# A nanobody against a bacterial four-helix bundle protein

A glutamate on one helix of the target, a bacterial four-helix bundle protein, was the landmark of this binding site. The starting nanobody curled its second binding loop, CDR2, against that residue and hydrogen-bonded to it through the backbone. CDR1 and CDR3 lay over neighbouring helical surface and the target's N-terminal segment. Every structure and every effect on binding described here was predicted by computation, and none was measured.

Target sequence: MFRFKKFQVYKDSKEFVKFCENVISKTKINHNKDLTVQIRRAMLSVILNIAEGSGCDTDKEFSRFLEISLRSVYEIVAAFDFAYDINLISELSFKEIENKAEQICKQLNGFRRSLKNKNVQL

Starting nanobody: QVQLVESGGGLVQAGGSLRLSCAASGFIFANILTAWYRQAPGKEREWVAAIFSLRGSKRYADSVKGRFTISRDNAKNTVYLQMNSLKPEDTAVYYCNVATLDPGFDLVEYWGQGTQVTVSA

In silico complex, binder last:
């Protein structure tokens, strides 16, 4: 029933957002309420859009939800980039976030391409 | 602690209708979906329908498409299953399931105690 639990991108996205949460809790980001709220909202958006997209009737709709997840990953990176710029995290911490986010983006884009190829073939 | 209370079950003749309710109470960090399952005597539990929390996408098992409708009332924190054109094969205990994420982003599922639906020939 919950086929999204078996997707590698869902599993890896959960590990990514757990990593982000650890960075928030161990750094000065945790004391910036507005930034913390924004990052956590985007973290939930990544996961929840993968899950709901998997429940859609068509691959076209699923691809649309995966696009929203992708944009949420960009939002996370931008927020941590800002956190680095204002000295809430180290360059090393930001680079780890950026590297992990890039892998999630590649998986989301690859998944979206596979869905579009099936639609074109039909 | 999250609690789910199902209601609306009962005895009905074939072709009849029932509406099941699943009322949730307690704190939920992030709700992914609410689903209905059913289990007939001597059979494995099977999925019936689901509604996702973010955009309200709905899914149905093939055996109930066109007859059952799932819906959500966010003000009452309640999910409904409208069951029309009931068949004896629909006889089962119906369970509500809520899939959530906890604050650590782990999947946590909650189950109700079930409500009996009996469809006589």
């Amino acid at each position: 029933m919950f086929r999204f639990k078996k997707f590698q991108v869902y599993k890896d996205s959960k590990e990514f957002v757990k990593f982000c949460e650890n960075v928030i809790s161990k750094t000065k980001i945790n004391h910036n309420k507005d930034l913390t709220v924004q990052i956590r909202r985007a973290m939930l958006s990544v996961i929840l859009n993968i899950a709901e997209g998997s429940g859609c009737d068509t691959d076209k709709e699923f691809s649309r939800f995966l696009e929203i997840s992708l944009r949420s990953v960009y939002e996370i990176v931008a927020a941590f980039d800002f956190a680095y710029d204002i000295n809430l995290i180290s360059e090393l911490s930001f680079k780890e976030i950026e590297n992990k986010a890039e892998q999630i983006c590649k998986q989301l884009n690859g998944f979206r391409r596979s869905l579009k190829n099936k639609n074109v073939q039909l | 602690q999250v609690q789910l209370v199902e209601s609306g079950g009962g005895l009905v003749q074939a072709g009849g209708s029932l509406r099941l309710s699943c009322a949730a109470s307690g704190f939920i960090f992030a709700n992914i979906l609410t689903a209905w399952y059913r289990q007939a005597p001597g059979k494995e539990r099977e999925w019936v329908a689901a509604i996702f929390s973010l955009r309200g996408s709905k899914r149905y098992a093939d055996s109930v498409k066109g007859r059952f409708t799932i819906s959500r009332d966010n003000a009452k924190n309640t999910v409904y299953l409208q069951m029309n054109s009931l068949k004896p094969e629909d006889t089962a205990v119906y369970y509500c399931n809520v899939a959530t994420l906890d604050p650590g982003f782990d999947l946590v599922e909650y189950w109700g105690q079930g409500t009996q639906v009996t469809v006589s020939a």

Residues are numbered sequentially along each chain, without an antibody numbering scheme, which makes the glutamate target E52. All mutations were in the nanobody, and each mutant was compared with its parent, the best design up to that point.

## CDR1 and the target's N-terminal segment

The first mutant was L33N+R55K. In CDR1, L33 rested against target F2 and F4, while R55 in CDR2 touched target E52 and F65 and made a backbone hydrogen bond to that glutamate. The predicted effect was strongly negative, and the mutant could not be placed reliably on the target. Putting a polar amide beside aromatic rings may have been costly, but the pair did not separate the two mutations.

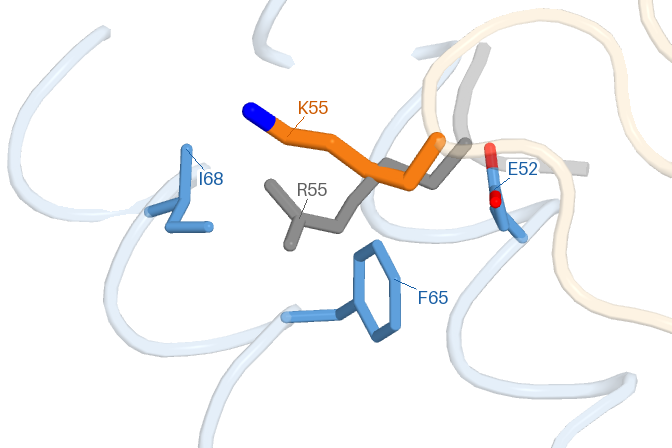
R55K is shown with target E52, F65 and I68, the old side chain in gray, the new one in orange and target residues in blue. These views use one predicted model apiece and draw its polar contacts as dashes; the text goes by what most predictions agree on, which may be fewer bonds.

A99L enlarged a CDR3 alanine that touched target F2. Its predicted effect was neutral, so the parent stayed. The leucine reached target F4 and K5 instead, apparently trading one contact for others of similar worth.

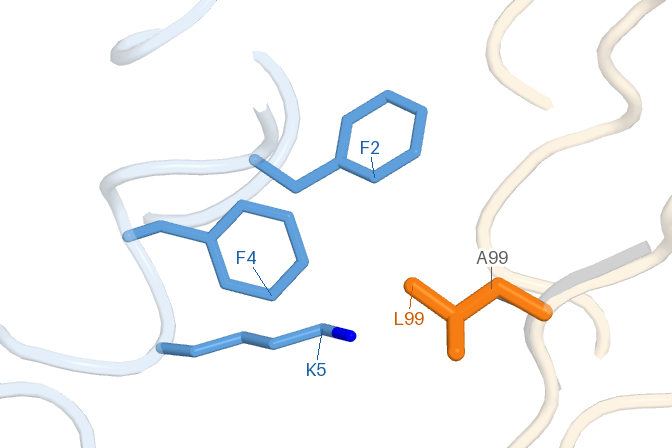
A99L is shown beside target F2, F4 and K5.

F29Y+A99V changed the same alanine and added a hydroxyl to the CDR1 ring lying on target L44. Again the prediction was essentially unchanged. Y29 still met target L44, and V99 only grazed target F2. Position 99 seemed to tolerate several aliphatic side chains without profiting from them.

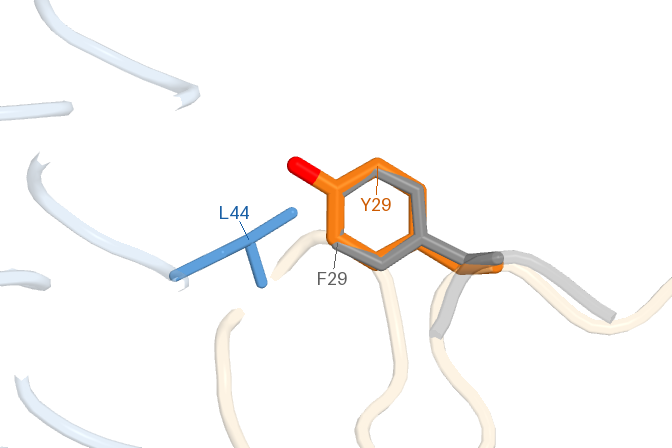
F29Y is shown next to target L44.

L33R put a long, charged side chain in place of the leucine against target F2 and F4. The predicted effect was negative. Arginine kept the contact with target F2 but lost F4, suggesting that its hydrocarbon stem was only a partial substitute for leucine's branched, nonpolar tip.

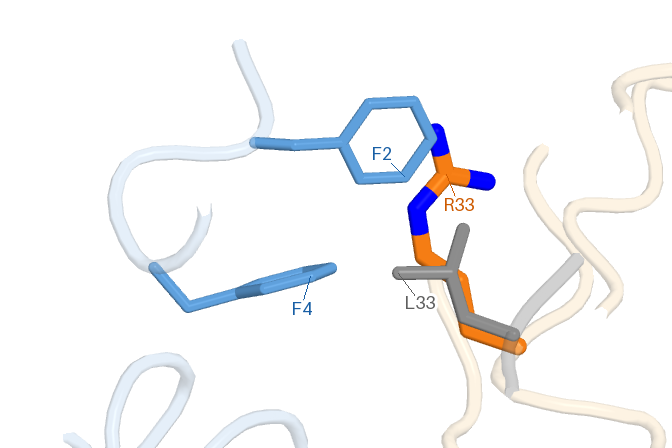
L33R is shown with target F2 and F4.

## The aromatic residues of CDR2 and CDR3

F52I replaced the CDR2 ring that covered target A51, E52 and G55. This had a strongly negative predicted effect, leaving no dependable model of the complex. Alanine and glycine leave a shallow patch on a helix, which a flat ring probably covered better than a shorter, branched side chain could.

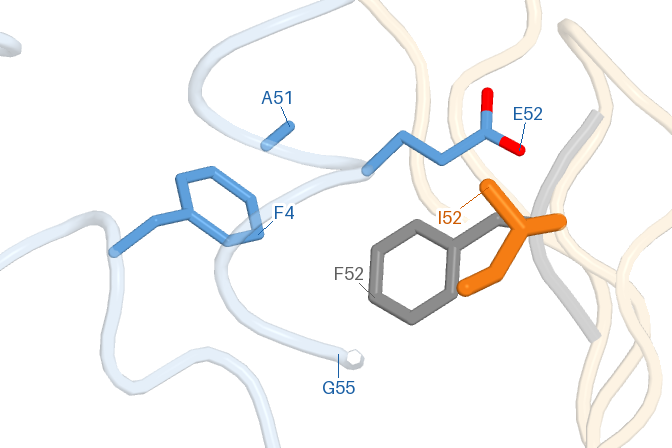
F52I is shown with target F4, A51, E52 and G55.

F105W enlarged the CDR3 ring that sat between two helices, among target V17, K18, E21, M43 and L44. The predicted effect was positive, and this mutant became the parent. Tryptophan kept all those neighbours and added a hydrogen bond to target E21. Its indole offers a broad nonpolar face and an NH donor, which likely suited a greasy groove with an acid at its edge.

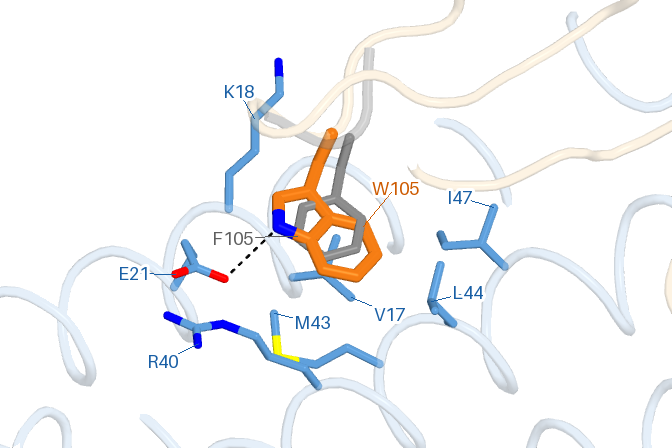
F105W is shown among target V17, K18, E21, R40, M43, L44 and I47.

F52L+E109Q altered both the ring over target A51, E52 and G55 and the CDR3 glutamate that formed a salt bridge with target K5. Together they had a large negative predicted effect. L52 touched only target E52, and Q109 lay against target F2 with the salt bridge gone. Other contacts shifted too, and W105 lost its hydrogen bond to target E21. Removing the ring was a plausible cause, given F52I, but the lost charge may also have mattered.

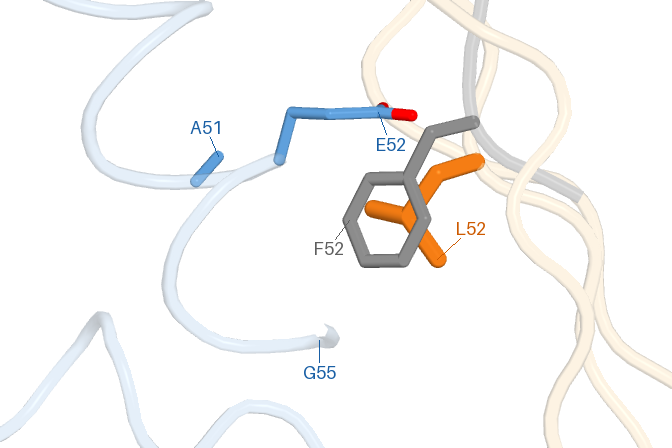
F52L is shown beside target A51, E52 and G55.

G104A added a methyl group to a CDR3 glycine that only brushed target K18. The predicted effect was neutral, and the mutation was not kept. Alanine remained just as peripheral, presumably too far out to bury useful surface.

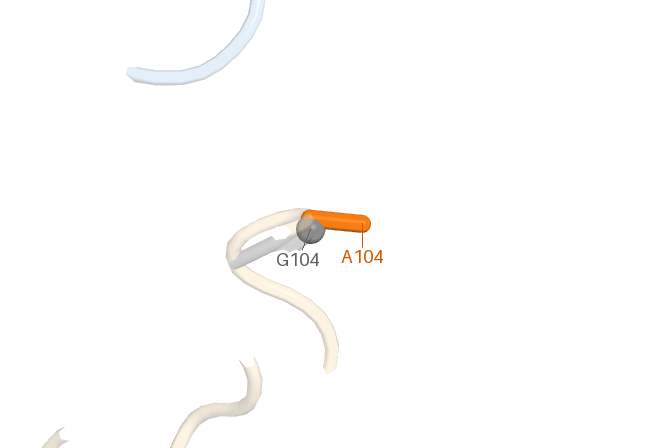
G104A is shown alone, with no target residue near enough to draw.

W105S put a small hydroxyl side chain where the indole had spanned target V17, K18, M43 and L44 and bonded to E21. The predicted effect was sharply negative, and no trustworthy binding arrangement emerged. Serine can donate a hydrogen bond, but it probably left most of the groove empty.

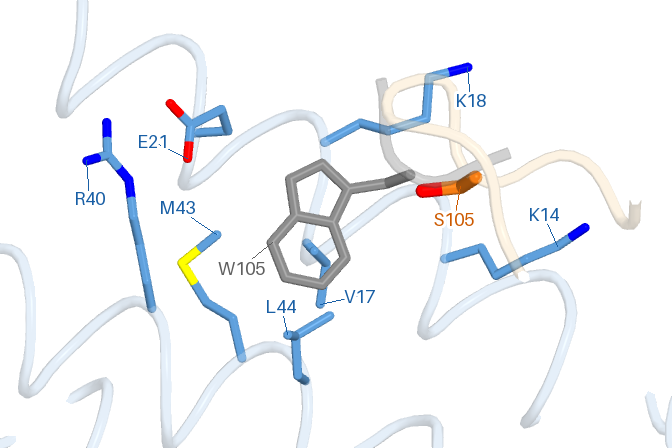
W105S is shown among target K14, V17, K18, E21, R40, M43 and L44.

W105R offered the same groove, with target E21 at its edge, a long cation in place of the indole. Here too the predicted effect was strongly negative, with the nanobody's placement uncertain. Length and hydrogen-bond donors were apparently not enough. Taken together, phenylalanine, tryptophan, serine and arginine suggested that aromatic bulk came first and the hydrogen bond was a bonus.

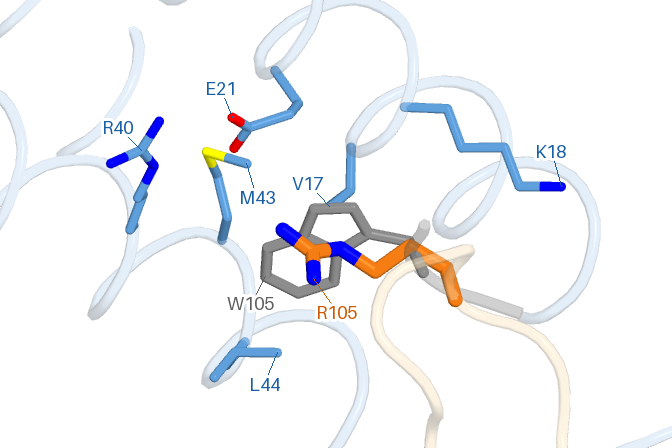
W105R is shown with target V17, K18, E21, R40, M43 and L44.

## The charged edges of the site

L107P introduced proline at a CDR3 position whose leucine leaned on target K5. Its predicted effect was negative. Proline left that lysine and scarcely reached target K14, although the nanobody's F52 gained contact with target F4. The shorter reach or the constrained backbone could have been responsible.

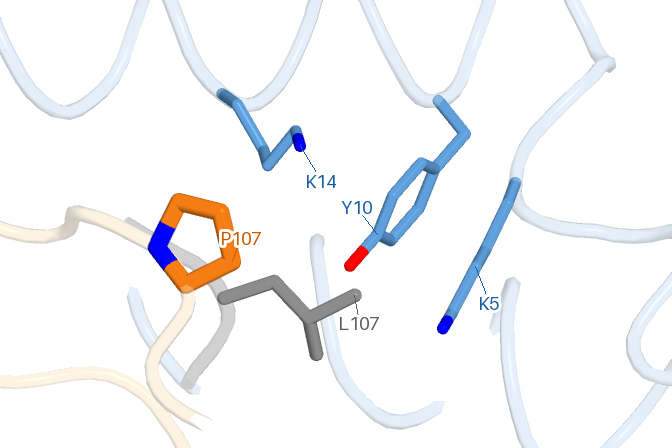
L107P is shown near target K5, Y10 and K14.

R59E reversed a charge in CDR2. In the parent, the arginine lay against target G55, hydrogen-bonded to its backbone and formed a salt bridge with target D57. The predicted effect was neutral, and arginine was retained. Glutamate kept only a glancing contact with target G55, so the contacts did not explain why the change cost so little.

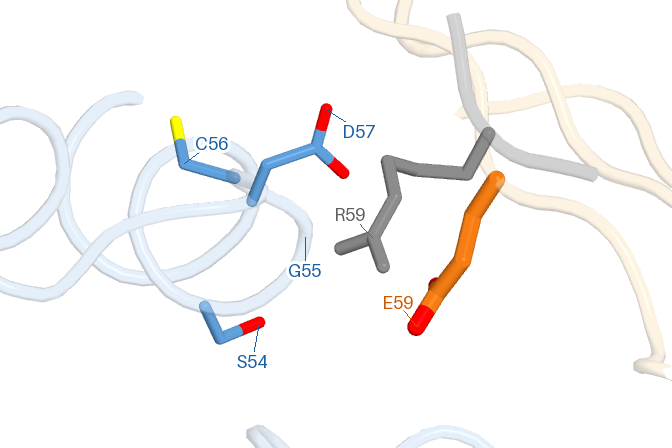
R59E is shown with target S54, G55, C56 and D57.

G56Y placed a large ring on a CDR2 glycine whose backbone bonded to target E52. Predicted binding stayed about the same, as did the parent. The backbone bond survived and tyrosine added no contact, so the ring probably pointed away from the target.

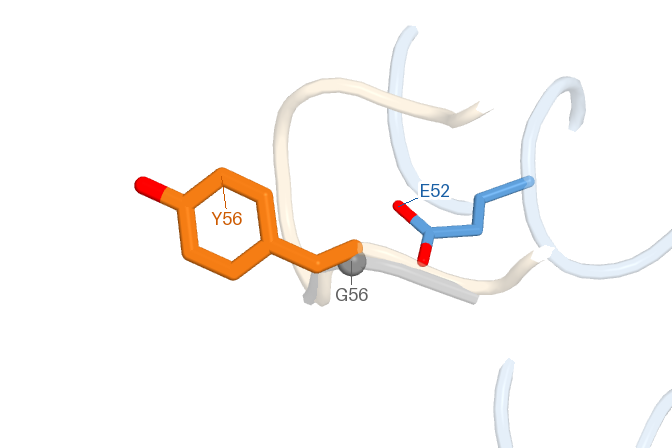
G56Y is shown beside target E52.

L107D exchanged the leucine against target K5 for a short acid. The predicted effect was positive, and the mutation joined F105W in the parent. Aspartate nestled against target Y10 and K14, forming a hydrogen bond with the tyrosine and a salt bridge with the lysine. The nanobody's I32 also gained contact with target F4. A carboxylate likely complemented this lysine-rich edge in a way that leucine and proline could not.

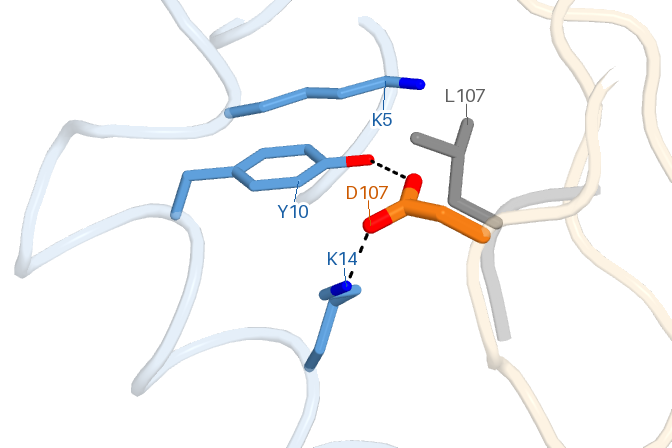
L107D is shown with target K5, Y10 and K14.

## Where CDR1 and CDR3 meet the bundle

L33A trimmed the leucine touching target F2 and F4 to a methyl group. The predicted effect was strongly negative, and the complex could no longer be modelled with confidence. Because alanine is also nonpolar, reach appeared to matter here. That reading fitted the milder penalty for long arginine and the severe one for the pair containing short asparagine.

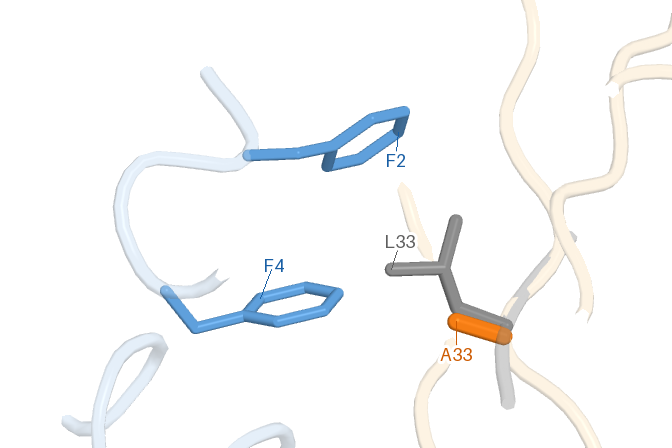
L33A is laid onto the parent's pose beside target F2 and F4.

D107I put a branched hydrocarbon in place of the aspartate bonded to target Y10 and K14. A large negative predicted effect followed. Isoleucine touched target F4, K5 and Y10 but made neither polar interaction. Among other shifts, W105 lost both its contact and its hydrogen bond with target E21, hinting that the aspartate had also helped to position CDR3.

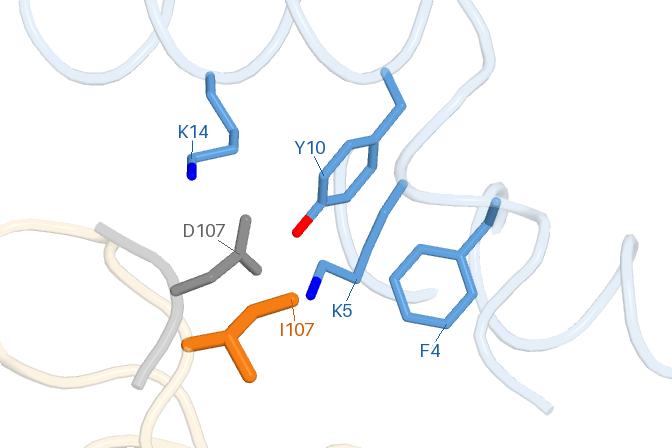
D107I is shown among target F4, K5, Y10 and K14.

L101R changed the CDR3 leucine that rested on target I47. The predicted effect was strongly negative, with no reliable placement from which to read new contacts. Arginine probably brought a charge onto nonpolar surface, and nearby target K14 and K18 may have repelled it.

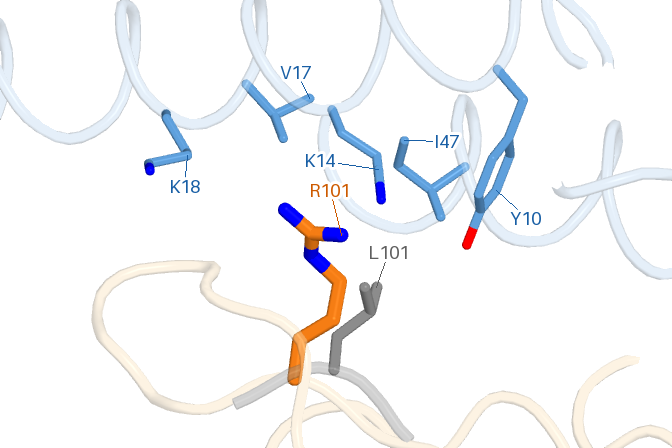
L101R is shown with target Y10, K14, V17, K18 and I47.

## Small polar residues in CDR1 and CDR2

N31T+S57T introduced threonine into two loops. N31 in CDR1 only skimmed target L48, whereas S57 in CDR2 sat against target E52 and hydrogen-bonded to it through both backbone and side chain. The predicted effect was positive, and both mutations were kept. T31 remained marginal, while T57 preserved the serine's interactions and also reached target C56. Elsewhere, A30 regained contact with target L44, and framework residue Y37 lost contact with target F2. Threonine's extra methyl at position 57 may have improved the fit without sacrificing the hydroxyl, but neither mutation was tested alone.

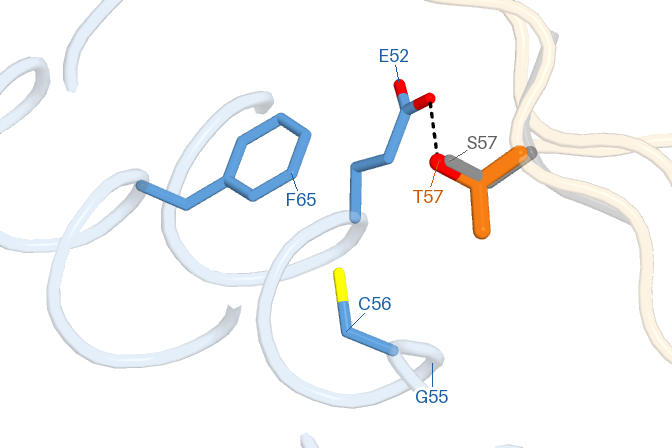
S57T is shown with target E52, G55, C56 and F65.

## The interface as a whole

The best design carried N31T+S57T+F105W+L107D. Relative to the starting nanobody, the combined predicted effect was strongly positive, and the interface was modelled with confidence.

Final nanobody: QVQLVESGGGLVQAGGSLRLSCAASGFIFATILTAWYRQAPGKEREWVAAIFSLRGTKRYADSVKGRFTISRDNAKNTVYLQMNSLKPEDTAVYYCNVATLDPGWDDVEYWGQGTQVTVSA

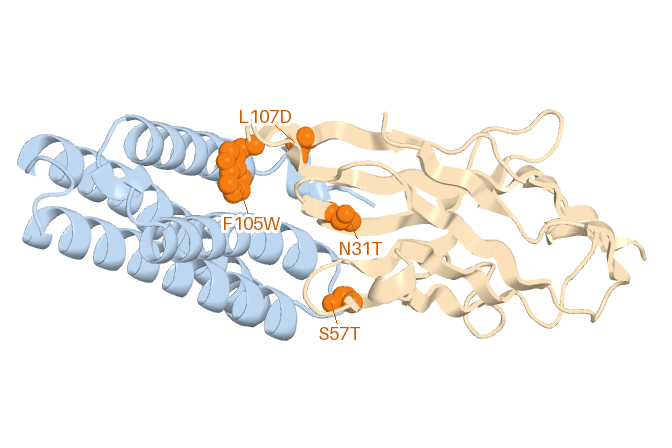
The final complex is shown with the target in pale blue, the nanobody in pale orange and the side chains of N31T, S57T, F105W and L107D as orange spheres.

The predictions favored a binder with well-fitted nonpolar side chains at its core. These were tryptophan at 105 in the groove beside target E21, phenylalanine at 52 over target A51 and G55, leucine at 33 against target F2 and F4, and leucine at 101 on target I47. Around that core, they favored aspartate at 107 for target Y10 and K14, and a CDR2 backbone that held target E52, with a small hydroxyl side chain at 57. The threonines at 31 and 57 were supported only as a pair.

The changes to avoid, by the same predictions, were removing the ring at 52 or 105, shortening 33, placing arginine at 33, 101 or 105, and using a nonpolar residue in place of the acid at 107. Nanobody positions 29, 56, 59, 99 and 104 tolerated the mutations tried, with no predicted gain.